# Acid, Grease and Glycine: Fitting a Nanobody to a DUF4178 Domain

Some protein surfaces offer a binder one obvious handle. This one offers several that pull in different directions. Acidic side chains call for positive charge or hydrogen bonds, greasy ones want dry and well-shaped partners, and glycines leave bare backbone that rewards closeness and punishes bulk. A binder has to satisfy all three at once.

The target is a DUF4178 domain-containing protein from Thermodesulfobacteriota, a group of bacteria. The binder is a nanobody, a single antibody domain that reaches its target mainly through three loops, CDR1, CDR2 and CDR3. Every structure here is a model, and every verdict on binding is a prediction drawn from how the modelled interface scored; nothing was measured.

Target sequence: MNSGAAPQSRRVQMGFFDIFKGGDKKTDQGPDVTGGLTLAKLQPGWMVDYDLKTWEVKAHHTYDWSEGDLTHEWQLVSGDAIIYLELEHDDVDDWSLNSLIDFSRLGQGVKTAIQQTGDPPKTIVLDGVTYYMEEMAGGSFLKNTQGPGQNLLRWSYEDDDGEKYLTIEQWGEDEFQAYLGFFVEEYQFTDILPAA

Starting nanobody: QVQLVESGGGLVQAGGSLTLSCVASGRTYSVVATGWFRQAPGKEREFVAAIQSISGITNYADSVKGRFTISRDDAKNTVYLQMNSLKPEETAVYYCAAQTGPGDIRSSEGYKYWGQGTQVTVSS

Backbone model:
């Protein structure tokens, strides 16, 4: 049973922005030094400052949800810390930082619900926070932004304020991942340094 | 965009068996569930069976449980409906449908893309 996951409540436009429009056609130009170093241009090997740490970009992946709906993901590493920066294009750019969590922290029965009914619960309580399902999609994960893709299902949850996110992904009948995340603003990332 | 093409319909005697196929093309990765519906002359389209893309969870209308089996072959982007012990009242056009977002898996309103249908006729 596929439930009617709640629509994205804060989105005004259901169309898609492609922040990389025209960016996939390389024209042998160097970075645009007058305005060229934006967060969306991060590539493996680059560095960026966030939260008083310097992060190395280890990977850049995309999720294709069809109809031009792409989510970009950068794996950022600082020492032992690993976080996933995501960009979802909608009527505006939505940035989030996400961390992998042990799926068992979601509580007993979430995996079983998916395996038995096809959907996780509409609400999930984790660490005293209630998360409400907002979106569900099938998509294709493109490692290094290249094919062939790997199929997945993603359920996206938000707390009451829309500030904290919980993401559940199913990659196979018994293959699940979960992430906790939160909204971030692009200006919080500074000192972008292209690879040496 | 997802395109669906059904095949395998035809004439069969009551008590017989028939296998329908639904081949999907286009952006098949966006399909979260594939369903079969049927419509007899003068009747509303009704749910028959569905299978979810990743989980493989199946759903059946009560009238077909134990006789029909839905399955999939991901390598061929094909969903099958094996129909056994067919009854004359199951004569209908059978439609394959794809769900690409939230919606009730048992309701035709939950499916965005549809095939053109294949005729199944069960003779008494």
């Amino acid at each position: 049973m596929n439930s009617g996951a709640a629509p994205q409540s804060r989105r005004v436009q259901m169309g898609f922005f492609d922040i990389f429009k025209g960016g996939d056609k390389k024209t042998d130009q160097g970075p645009d030094v007058t305005g060229g170093l934006t967060l969306a241009k991060l590539q493996p090997g680059w560095m960026v400052d966030y939260d008083l740490k310097t992060w190395e970009v280890k990977a850049h992946h995309t999720y294709d949800w069809s109809e031009g709906d792409l989510t970009h993901e950068w794996q950022l590493v600082s020492g032992d810390a690993i976080i996933y920066l995501e960009l979802e294009h909608d009527d505006v750019d939505d940035w989030s930082l996400n961390s992998l969590i042990d799926f068992s922290r979601l509580g007993q029965g979430v995996k079983t619900a998916i395996q038995q009914t096809g959907d996780p619960p509409k609400t999930i309580v984790l660490d005293g926070v209630t998360y409400y399902m907002e979106e569900m999609a099938g998509g294709s994960f493109l490692k290094n932004t290249q094919g062939p893709g790997q199929n997945l299902l993603r359920w996206s949850y938000e707390d009451d304020d829309g500030e904290k996110y919980l993401t559940i992904e199913q990659w196979g009948e018994d293959e699940f991942q979960a992430y906790l995340g939160f909204f971030v603003e692009e200006y919080q990332f500074t000192d972008i340094l292209p690879a040496a | 965009q997802v395109q669906l093409v059904e095949s395998g319909g035809g004439l069969v005697q009551a008590g017989g068996s028939l296998t329908l196929s639904c081949v999907a093309s286009g952006r098949t990765y966006s399909v979260v569930a594939t369903g079969w519906f049927r419509q007899a002359p003068g009747k509303e389209r009704e749910f028959v069976a569905a299978i979810q893309s990743i989980s493989g969870i199946t759903n059946y209308a009560d009238s077909v449980k134990g006789r029909f089996t839905i399955s999939r072959d991901d390598a061929k982007n094909t969903v099958y409906l094996q129909m056994n012990s067919l009854k004359p009242e199951e004569t209908a056009v059978y439609y394959c449908a794809a769900q690409t977002g939230p919606g009730d898996i048992r309701s035709s309103e939950g499916y965005k893309y549809w095939g053109q249908g294949t005729q199944v006729t069960v003779s008494s």

Residues are numbered sequentially along each chain, not by an antibody numbering scheme.

On the target, the site includes the acids Asp64, Glu67, Asp119 and Glu173, the greasy residues Met136, Leu152 and Leu153, and the glycines Gly118, Gly138 and Gly139. In the starting model, the nanobody's CDR1 placed Arg27 in a salt bridge with target Asp64, Tyr29 against Asp64, Ser66, Gly139 and Ser140, and Val32 on Met136 and Leu153. From CDR2, Gln52 met the loop at Thr117 and Gly118, Ile54 covered the greasy strands, and Ile57 rested on Gln115 and Gln116. From CDR3, Tyr113 hydrogen-bonded to Glu67.

In each round, one mutation was made to the best design so far, called the parent. A mutation was carried forward only if the result was predicted to rank higher.

## S55D

The first mutation gave CDR2 a negative charge at position 55. The variant was predicted to rank far lower than the parent, which stayed unchanged.

Ser55 had only grazed the target's Gln170 and Glu173. With Asp55, the model found no placement it could trust. A likely reason is charge: an acid had been set near Glu173, another acid.

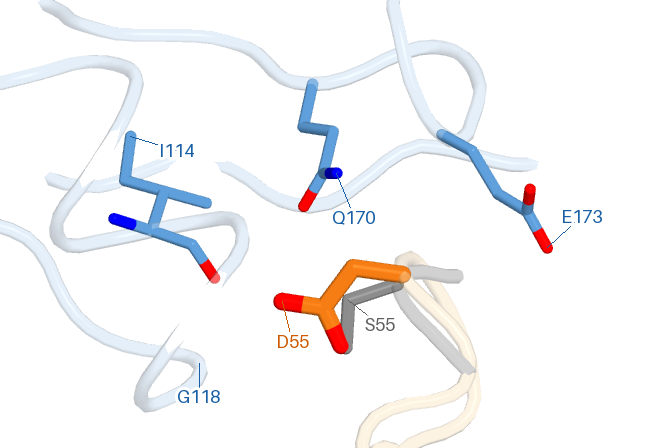
Close-up of S55D laid onto the earlier design's pose, with the old side chain in gray, the new one in orange and target residues Ile114, Gly118, Gln170 and Glu173 in blue. Throughout, dashed lines are the polar contacts of just the one model drawn; the description keeps to bonds found in a majority of the models.

## I105E

The next mutation exchanged a greasy CDR3 residue for an acidic one. Its predicted rank was far lower, so the parent was kept.

Ile105 had no lasting contact with the target, and the model could not settle Glu105 into a reliable pose. With no contact to lose, the interface itself doesn't explain the size of the drop.

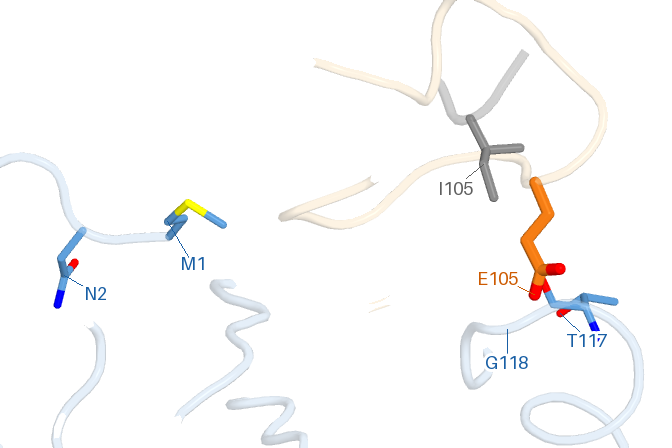
Close-up of I105E, with target residues Met1, Asn2, Thr117 and Gly118 drawn nearby.

## Y29T

Here a large aromatic residue in CDR1 became a small polar one. The prediction put the variant far below the parent, and Tyr29 stayed.

Tyr29 had hydrogen-bonded to Asp64 while lying against Asp64, Ser66, Gly139 and Ser140 of the target. Thr29 came back without a dependable pose. Threonine keeps a hydroxyl but has no ring, so the lost aromatic surface probably mattered.

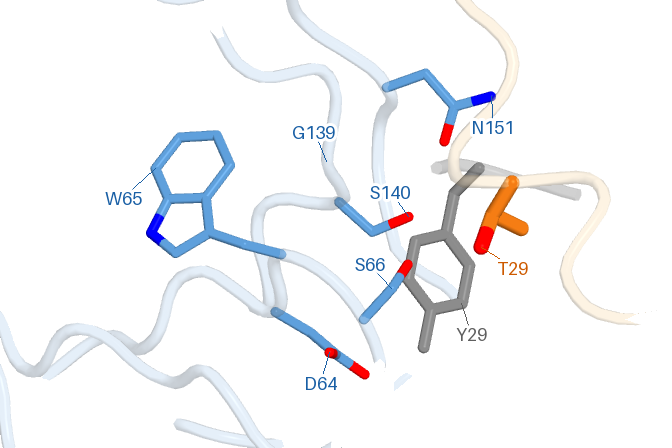
Close-up of Y29T beside target residues Asp64, Ser66, Gly139 and Ser140.

## Q52R

This mutation replaced a neutral CDR2 side chain with a longer, positively charged one. It was predicted to rank far higher than the parent, and Arg52 was carried forward.

The Gln52 side chain had hydrogen-bonded to the backbone of Thr117 and packed against Gly118. Arg52 gave those up for a salt bridge with target Asp119. Elsewhere, the backbone of Tyr29 gained a hydrogen bond with the backbone of Gly139. The simplest inference is that a positive charge suited the acid at Asp119 better than a neutral amide did.

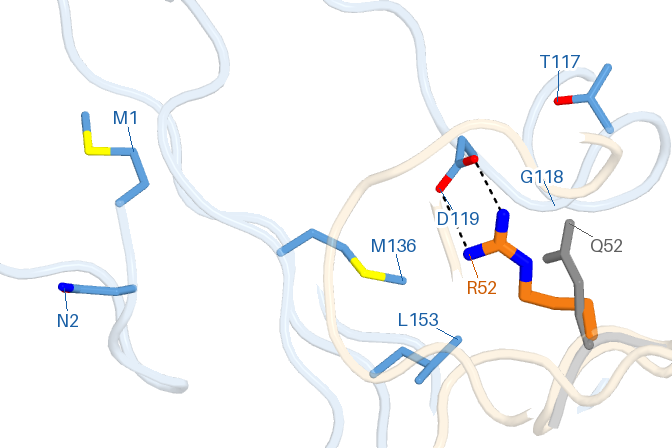
Close-up of Q52R, with target residues Thr117, Gly118 and Asp119 among those drawn.

## S53R

One position along, CDR2 was given another arginine. This time the variant was predicted to rank far lower, and Ser53 remained in the parent.

Ser53 had made only a glancing contact with the target's Leu153, and no convincing pose emerged for Arg53. A long, charged side chain is probably a poor neighbor for a greasy leucine where a small serine had fitted.

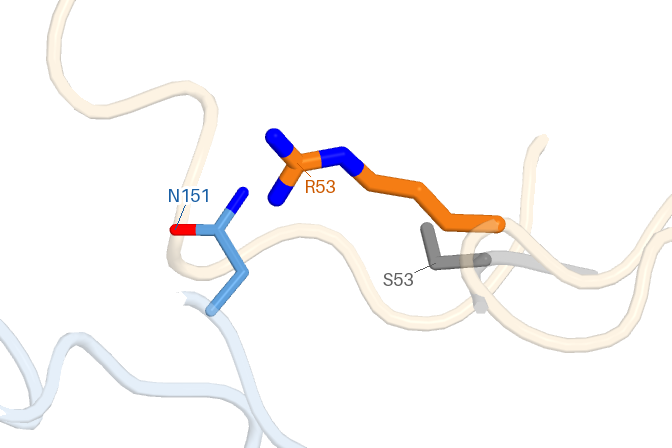
Close-up of S53R, with target residue Asn151 drawn.

## S30N

Position 30 lies in CDR1, next to Tyr29. Changing its serine to asparagine was predicted to send the design far down the ranking, so it was not adopted.

Ser30 had sat lightly near target residues Ser66 and Gly138. Asn30 is also polar, yet the model gave it no pose worth trusting. Since polarity was kept, the extra size is the likelier problem.

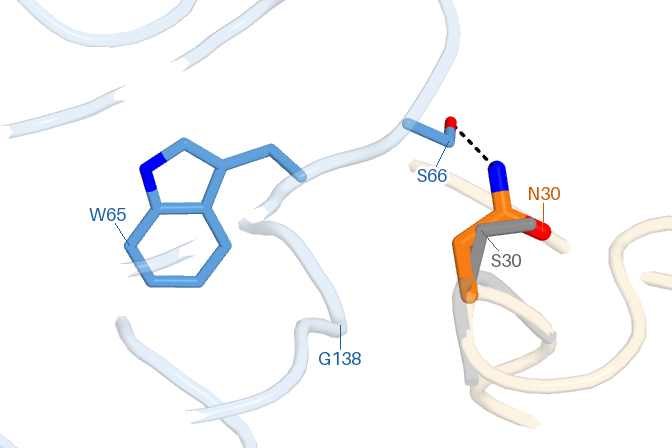
Close-up of S30N beside target residues Trp65, Ser66 and Gly138.

## I57V

This CDR2 mutation trimmed a greasy side chain by one carbon. The slimmer variant was predicted to rank higher than the parent, and Val57 was carried forward.

Ile57 had packed on Gln115, Gln116, Thr117 and Gly118 of the target. Val57 let go of Gln115 and kept the other three. Meanwhile, the side chain of Arg52 gained a hydrogen bond to the backbone of Gly118 and packed on Met136. Perhaps the smaller residue made room for a better local fit, though the contacts can't prove it.

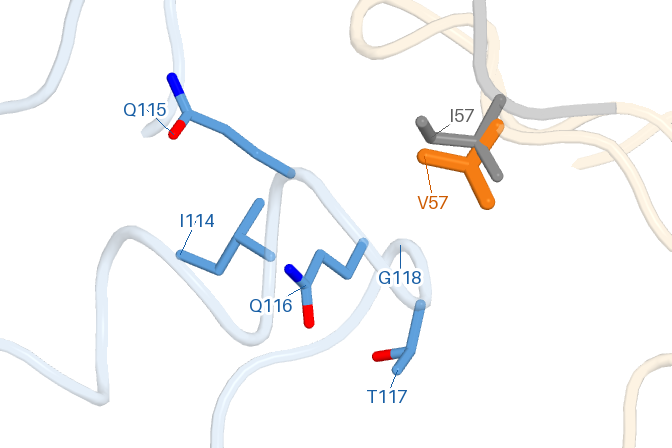
Close-up of I57V over target residues Gln115, Gln116, Thr117 and Gly118.

## S30M

Position 30 came up again, now with a long, flexible, greasy side chain. The methionine variant was predicted to rank lower than the parent, and Ser30 was retained.

Serine had lightly touched Trp65, Ser66 and Gly138, whereas Met30 packed on Ser66. The nanobody's Gln1 also picked up contact with Glu67, but Tyr29 lost its backbone-to-backbone hydrogen bond with Gly139. The added bulk may have cost more than its new contacts were worth.

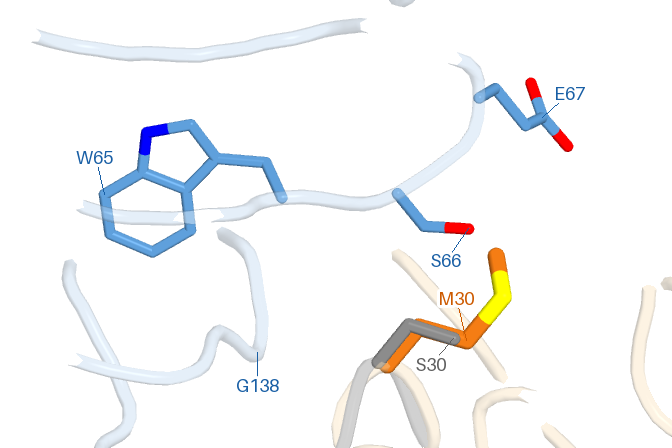
Close-up of S30M, with target residues Trp65, Ser66, Glu67 and Gly138 drawn.

## V32Y

In this round a compact CDR1 valine became a tyrosine. The predicted result was a far lower rank, and the parent kept Val32.

On paper, Tyr32 looked busy. Val32 had packed on Met136, Ala137 and Leu153 of the target. The tyrosine side chain kept Met136 and Leu153, added Trp155, and formed hydrogen bonds to Asp119, Trp155 and the backbone of Gly118. But Arg52 lost both its own hydrogen bond to the Gly118 backbone and its packing on Met136. The larger side chain probably crowded a neighbor that was already doing useful work.

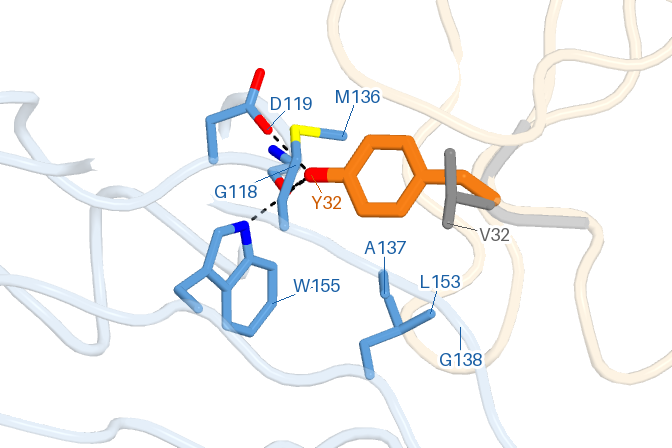
Close-up of V32Y, with target residues Gly118, Asp119, Met136, Leu153 and Trp155 among those drawn.

## S30P

Proline was the next residue placed at position 30. It was predicted to rank far below the parent and was left out.

The light contacts of Ser30 with Trp65, Ser66 and Gly138 were the starting point once more, and Pro30 yielded no credible pose. Like asparagine and methionine, proline is bulkier than serine, which fits the idea of a tight spot.

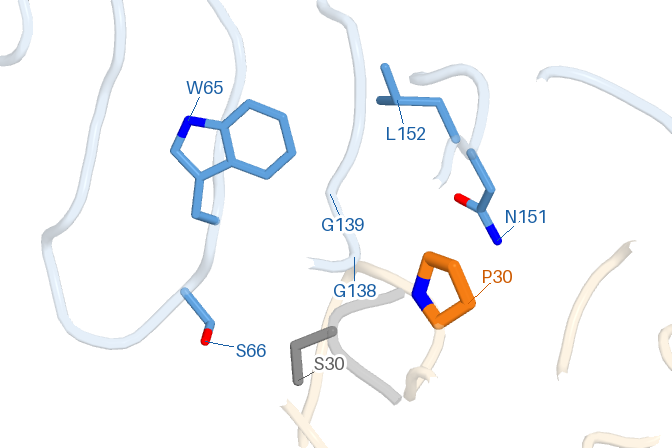
Close-up of S30P laid onto the earlier design's pose, with target residues Trp65, Ser66, Gly138 and Gly139 among those drawn.

## S30L

Leucine offered position 30 a branched, greasy side chain. The design was predicted to fall far below the parent, so serine held its place.

Leu30 did pack on the target's Trp65 and Ser66, which is more than serine had managed. In exchange, Arg27 and Tyr29 both lost their packing on Ser66, and Val32 lost Ala137. The likely reading is that the bulk of leucine displaced neighbors whose contacts were worth more.

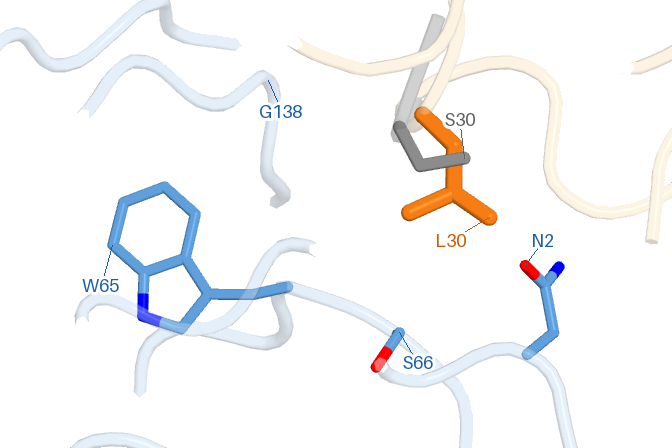
Close-up of S30L beside target residues Trp65, Ser66 and Gly138.

## I105P

CDR3 position 105 returned with proline in place of isoleucine. This variant was predicted to rank higher than the parent, and Pro105 was carried forward.

Neither side chain held any steady contact with the target. The only listed changes were losses: Val32 no longer packed on Ala137, nor Arg52 on Met136. The contacts therefore don't account for the gain.

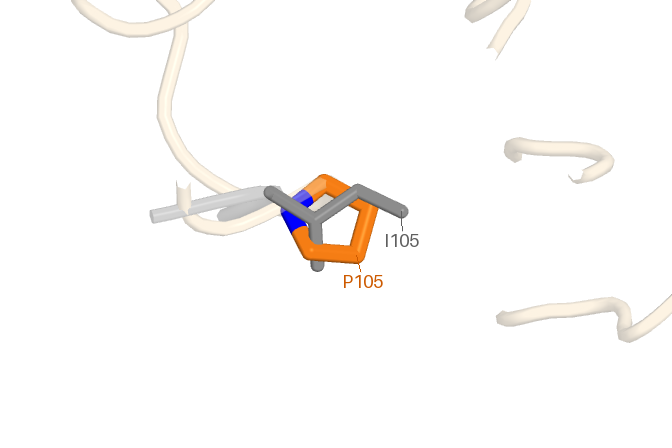
Close-up of I105P, where no target residue lies near enough to be drawn.

## K112I

This mutation removed a positive charge from CDR3. The variant was predicted to rank lower, and Lys112 stayed in the parent.

By this stage Lys112 formed a salt bridge with the target's Glu67. Ile112 made no steady contact, although the backbone of Gln1 gained a hydrogen bond to the same glutamate. Losing a charge partner for Glu67 is the plainest explanation.

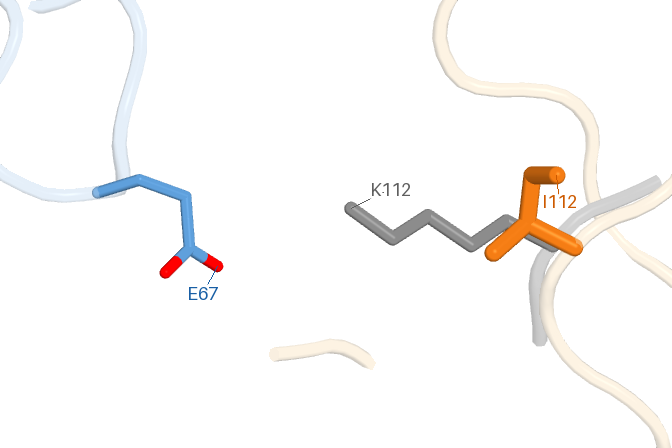
Close-up of K112I near target residue Glu67.

## Y29F

Phenylalanine kept the ring of Tyr29 but dropped its hydroxyl. The two designs were predicted to rank about level, and with no gain to justify a switch, the parent kept tyrosine.

Phe29 still packed on Asp64, Ser66, Gly139 and Ser140, and added Trp65. It lost the hydrogen bond to Asp64 and the backbone pairing with Gly139. That near tie suggests that the aromatic surface does much of the work here.

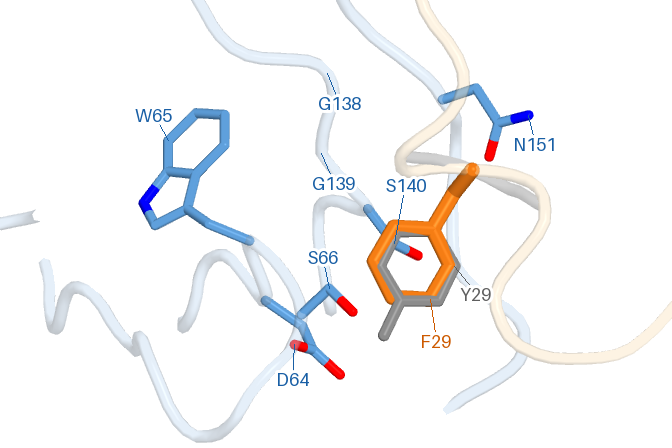
Close-up of Y29F, with target residues Asp64, Trp65, Ser66, Gly139 and Ser140 among those drawn.

## G101S

A CDR3 glycine became serine in this round, about as small a change as that position allows. Even so, the variant was predicted to rank far lower, and Gly101 remained.

Gly101 had just brushed the target's Met136, and Ser101 kept no steady contact at all. A slightly larger, more polar residue may suit that greasy neighbor less well, but so faint a contact hardly explains so large a drop.

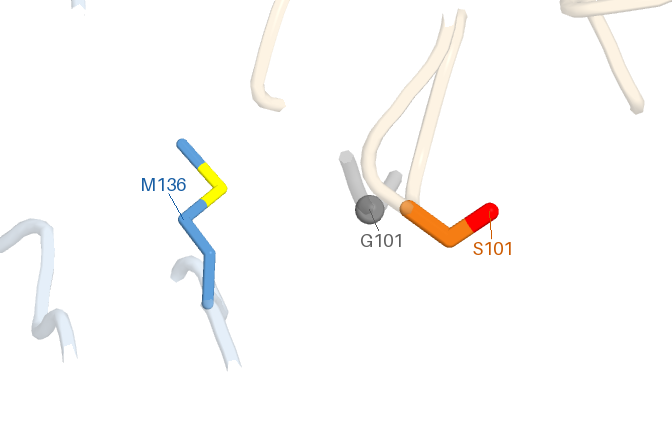
Close-up of G101S near target residue Met136.

## R52E

Here the charge at CDR2 position 52 was reversed. The prediction was a far lower rank, and Arg52 stayed.

Arg52 had combined a salt bridge to Asp119 with packing on Gly118 and a side-chain hydrogen bond to that glycine's backbone. No reliable pose was found for Glu52. An acid facing Asp119 would be expected to repel it, the reverse of what arginine offers.

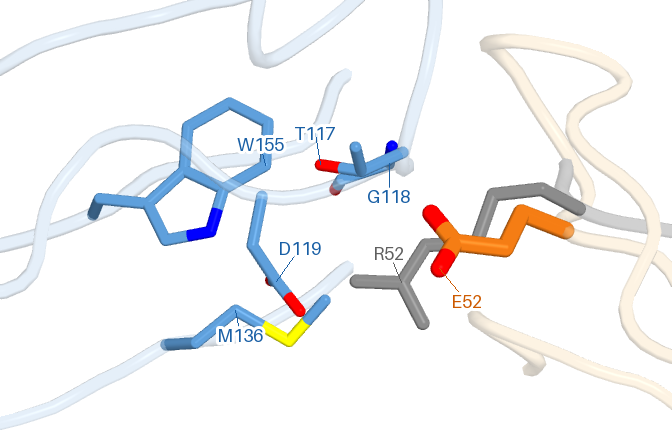
Close-up of R52E, with target residues Thr117, Gly118 and Asp119 among those drawn.

## Y29L

Leucine tested whether any greasy side chain would serve at position 29. The variant was predicted to rank far lower than the parent, which again kept its tyrosine.

The Tyr29 contacts with Asp64, Ser66, Gly139 and Ser140 had no trustworthy counterpart in the leucine model. Phenylalanine had roughly held level without the hydroxyl, so the missing ring is the better suspect.

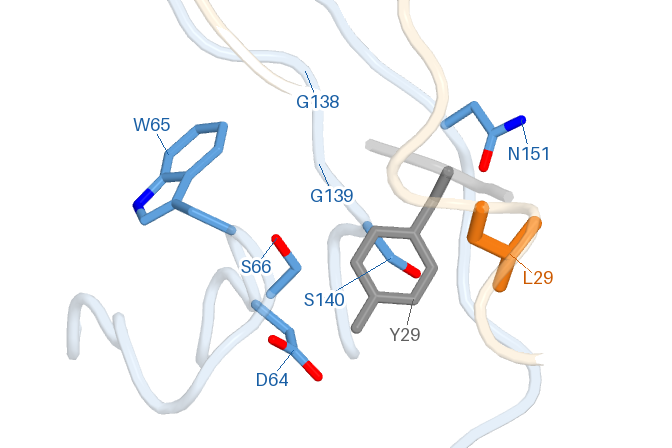
Close-up of Y29L, with target residues Asp64, Ser66, Gly139 and Ser140 among those drawn.

## S30L, revisited

Leucine went back into position 30, this time with Pro105 in the parent. It was again predicted to rank lower, though by a smaller margin than before, and Ser30 was kept.

Leu30 packed on Trp65 and Ser66, as it had earlier. Tyr29 lost its contact with Ser66 and its backbone hydrogen bond with Gly139, while Lys112 lost its salt bridge with Glu67. Once more, extra bulk at this position seems to have come at its neighbors' expense.

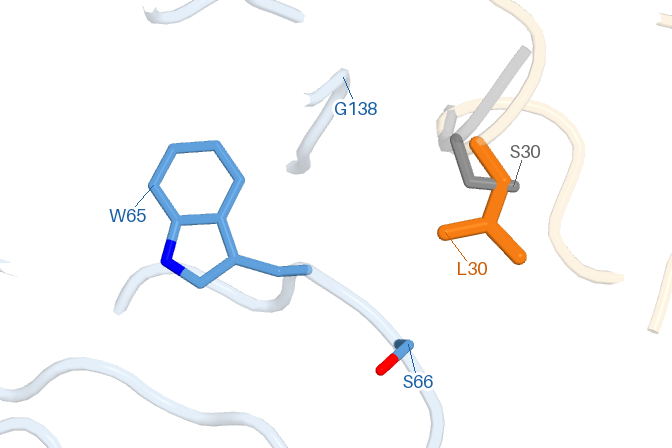
Close-up of S30L on the later parent, with target residues Trp65, Ser66 and Gly138 drawn.

## The design that came out on top

The overall best design carries Q52R, I57V and I105P, and is predicted to rank far higher than the starting nanobody.

Final nanobody: QVQLVESGGGLVQAGGSLTLSCVASGRTYSVVATGWFRQAPGKEREFVAAIRSISGVTNYADSVKGRFTISRDDAKNTVYLQMNSLKPEETAVYYCAAQTGPGDPRSSEGYKYWGQGTQVTVSS

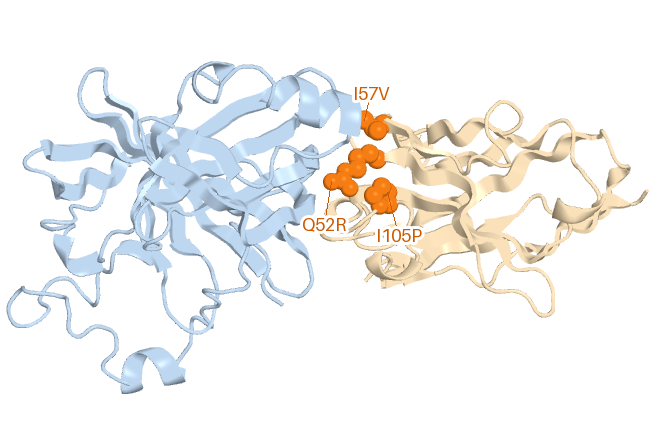
The whole modelled complex, with the target in pale blue, the nanobody in pale orange and the side chains that differ from the start as orange spheres.

## What this target wants from a binder

The predictions favor positive charge where the target is acidic. Arginine at position 52 answers Asp119: it far outranked glutamine, and glutamate fared far worse than arginine. Lysine at 112 appears to do a similar job for Glu67. In the final model, Arg27 pairs with Asp64 and Arg72 with Glu173, though neither position was tested. Positive charge is no cure-all, since arginine at 53, near Leu153, was strongly disfavored. So was an acid at 55, near Glu173.

Position 29 calls for an aromatic ring. Tyrosine and phenylalanine came out about level, while threonine and leucine fell far behind, so the ring seems to matter more than the hydroxyl.

Next door, position 30 wants to stay small. Asparagine, methionine, proline and leucine are all larger than serine, and all ranked lower. Glycine at 101 also looks worth keeping, though the reason is less clear.

Compact greasy residues suit the middle of the interface. Valine at 32 was strongly preferred over tyrosine, despite tyrosine's longer list of contacts, and valine at 57 edged ahead of isoleucine. Ile54 covers Leu152 and Leu153 in the final model, but it was never varied.

Position 105 is the open question: proline helped and glutamate hurt, with no steady contact to explain either.

The broader lesson is to judge a mutation by what its neighbors lose as well as by what it gains. On this surface, the predictions favor well-placed charge, one good ring and restraint about size.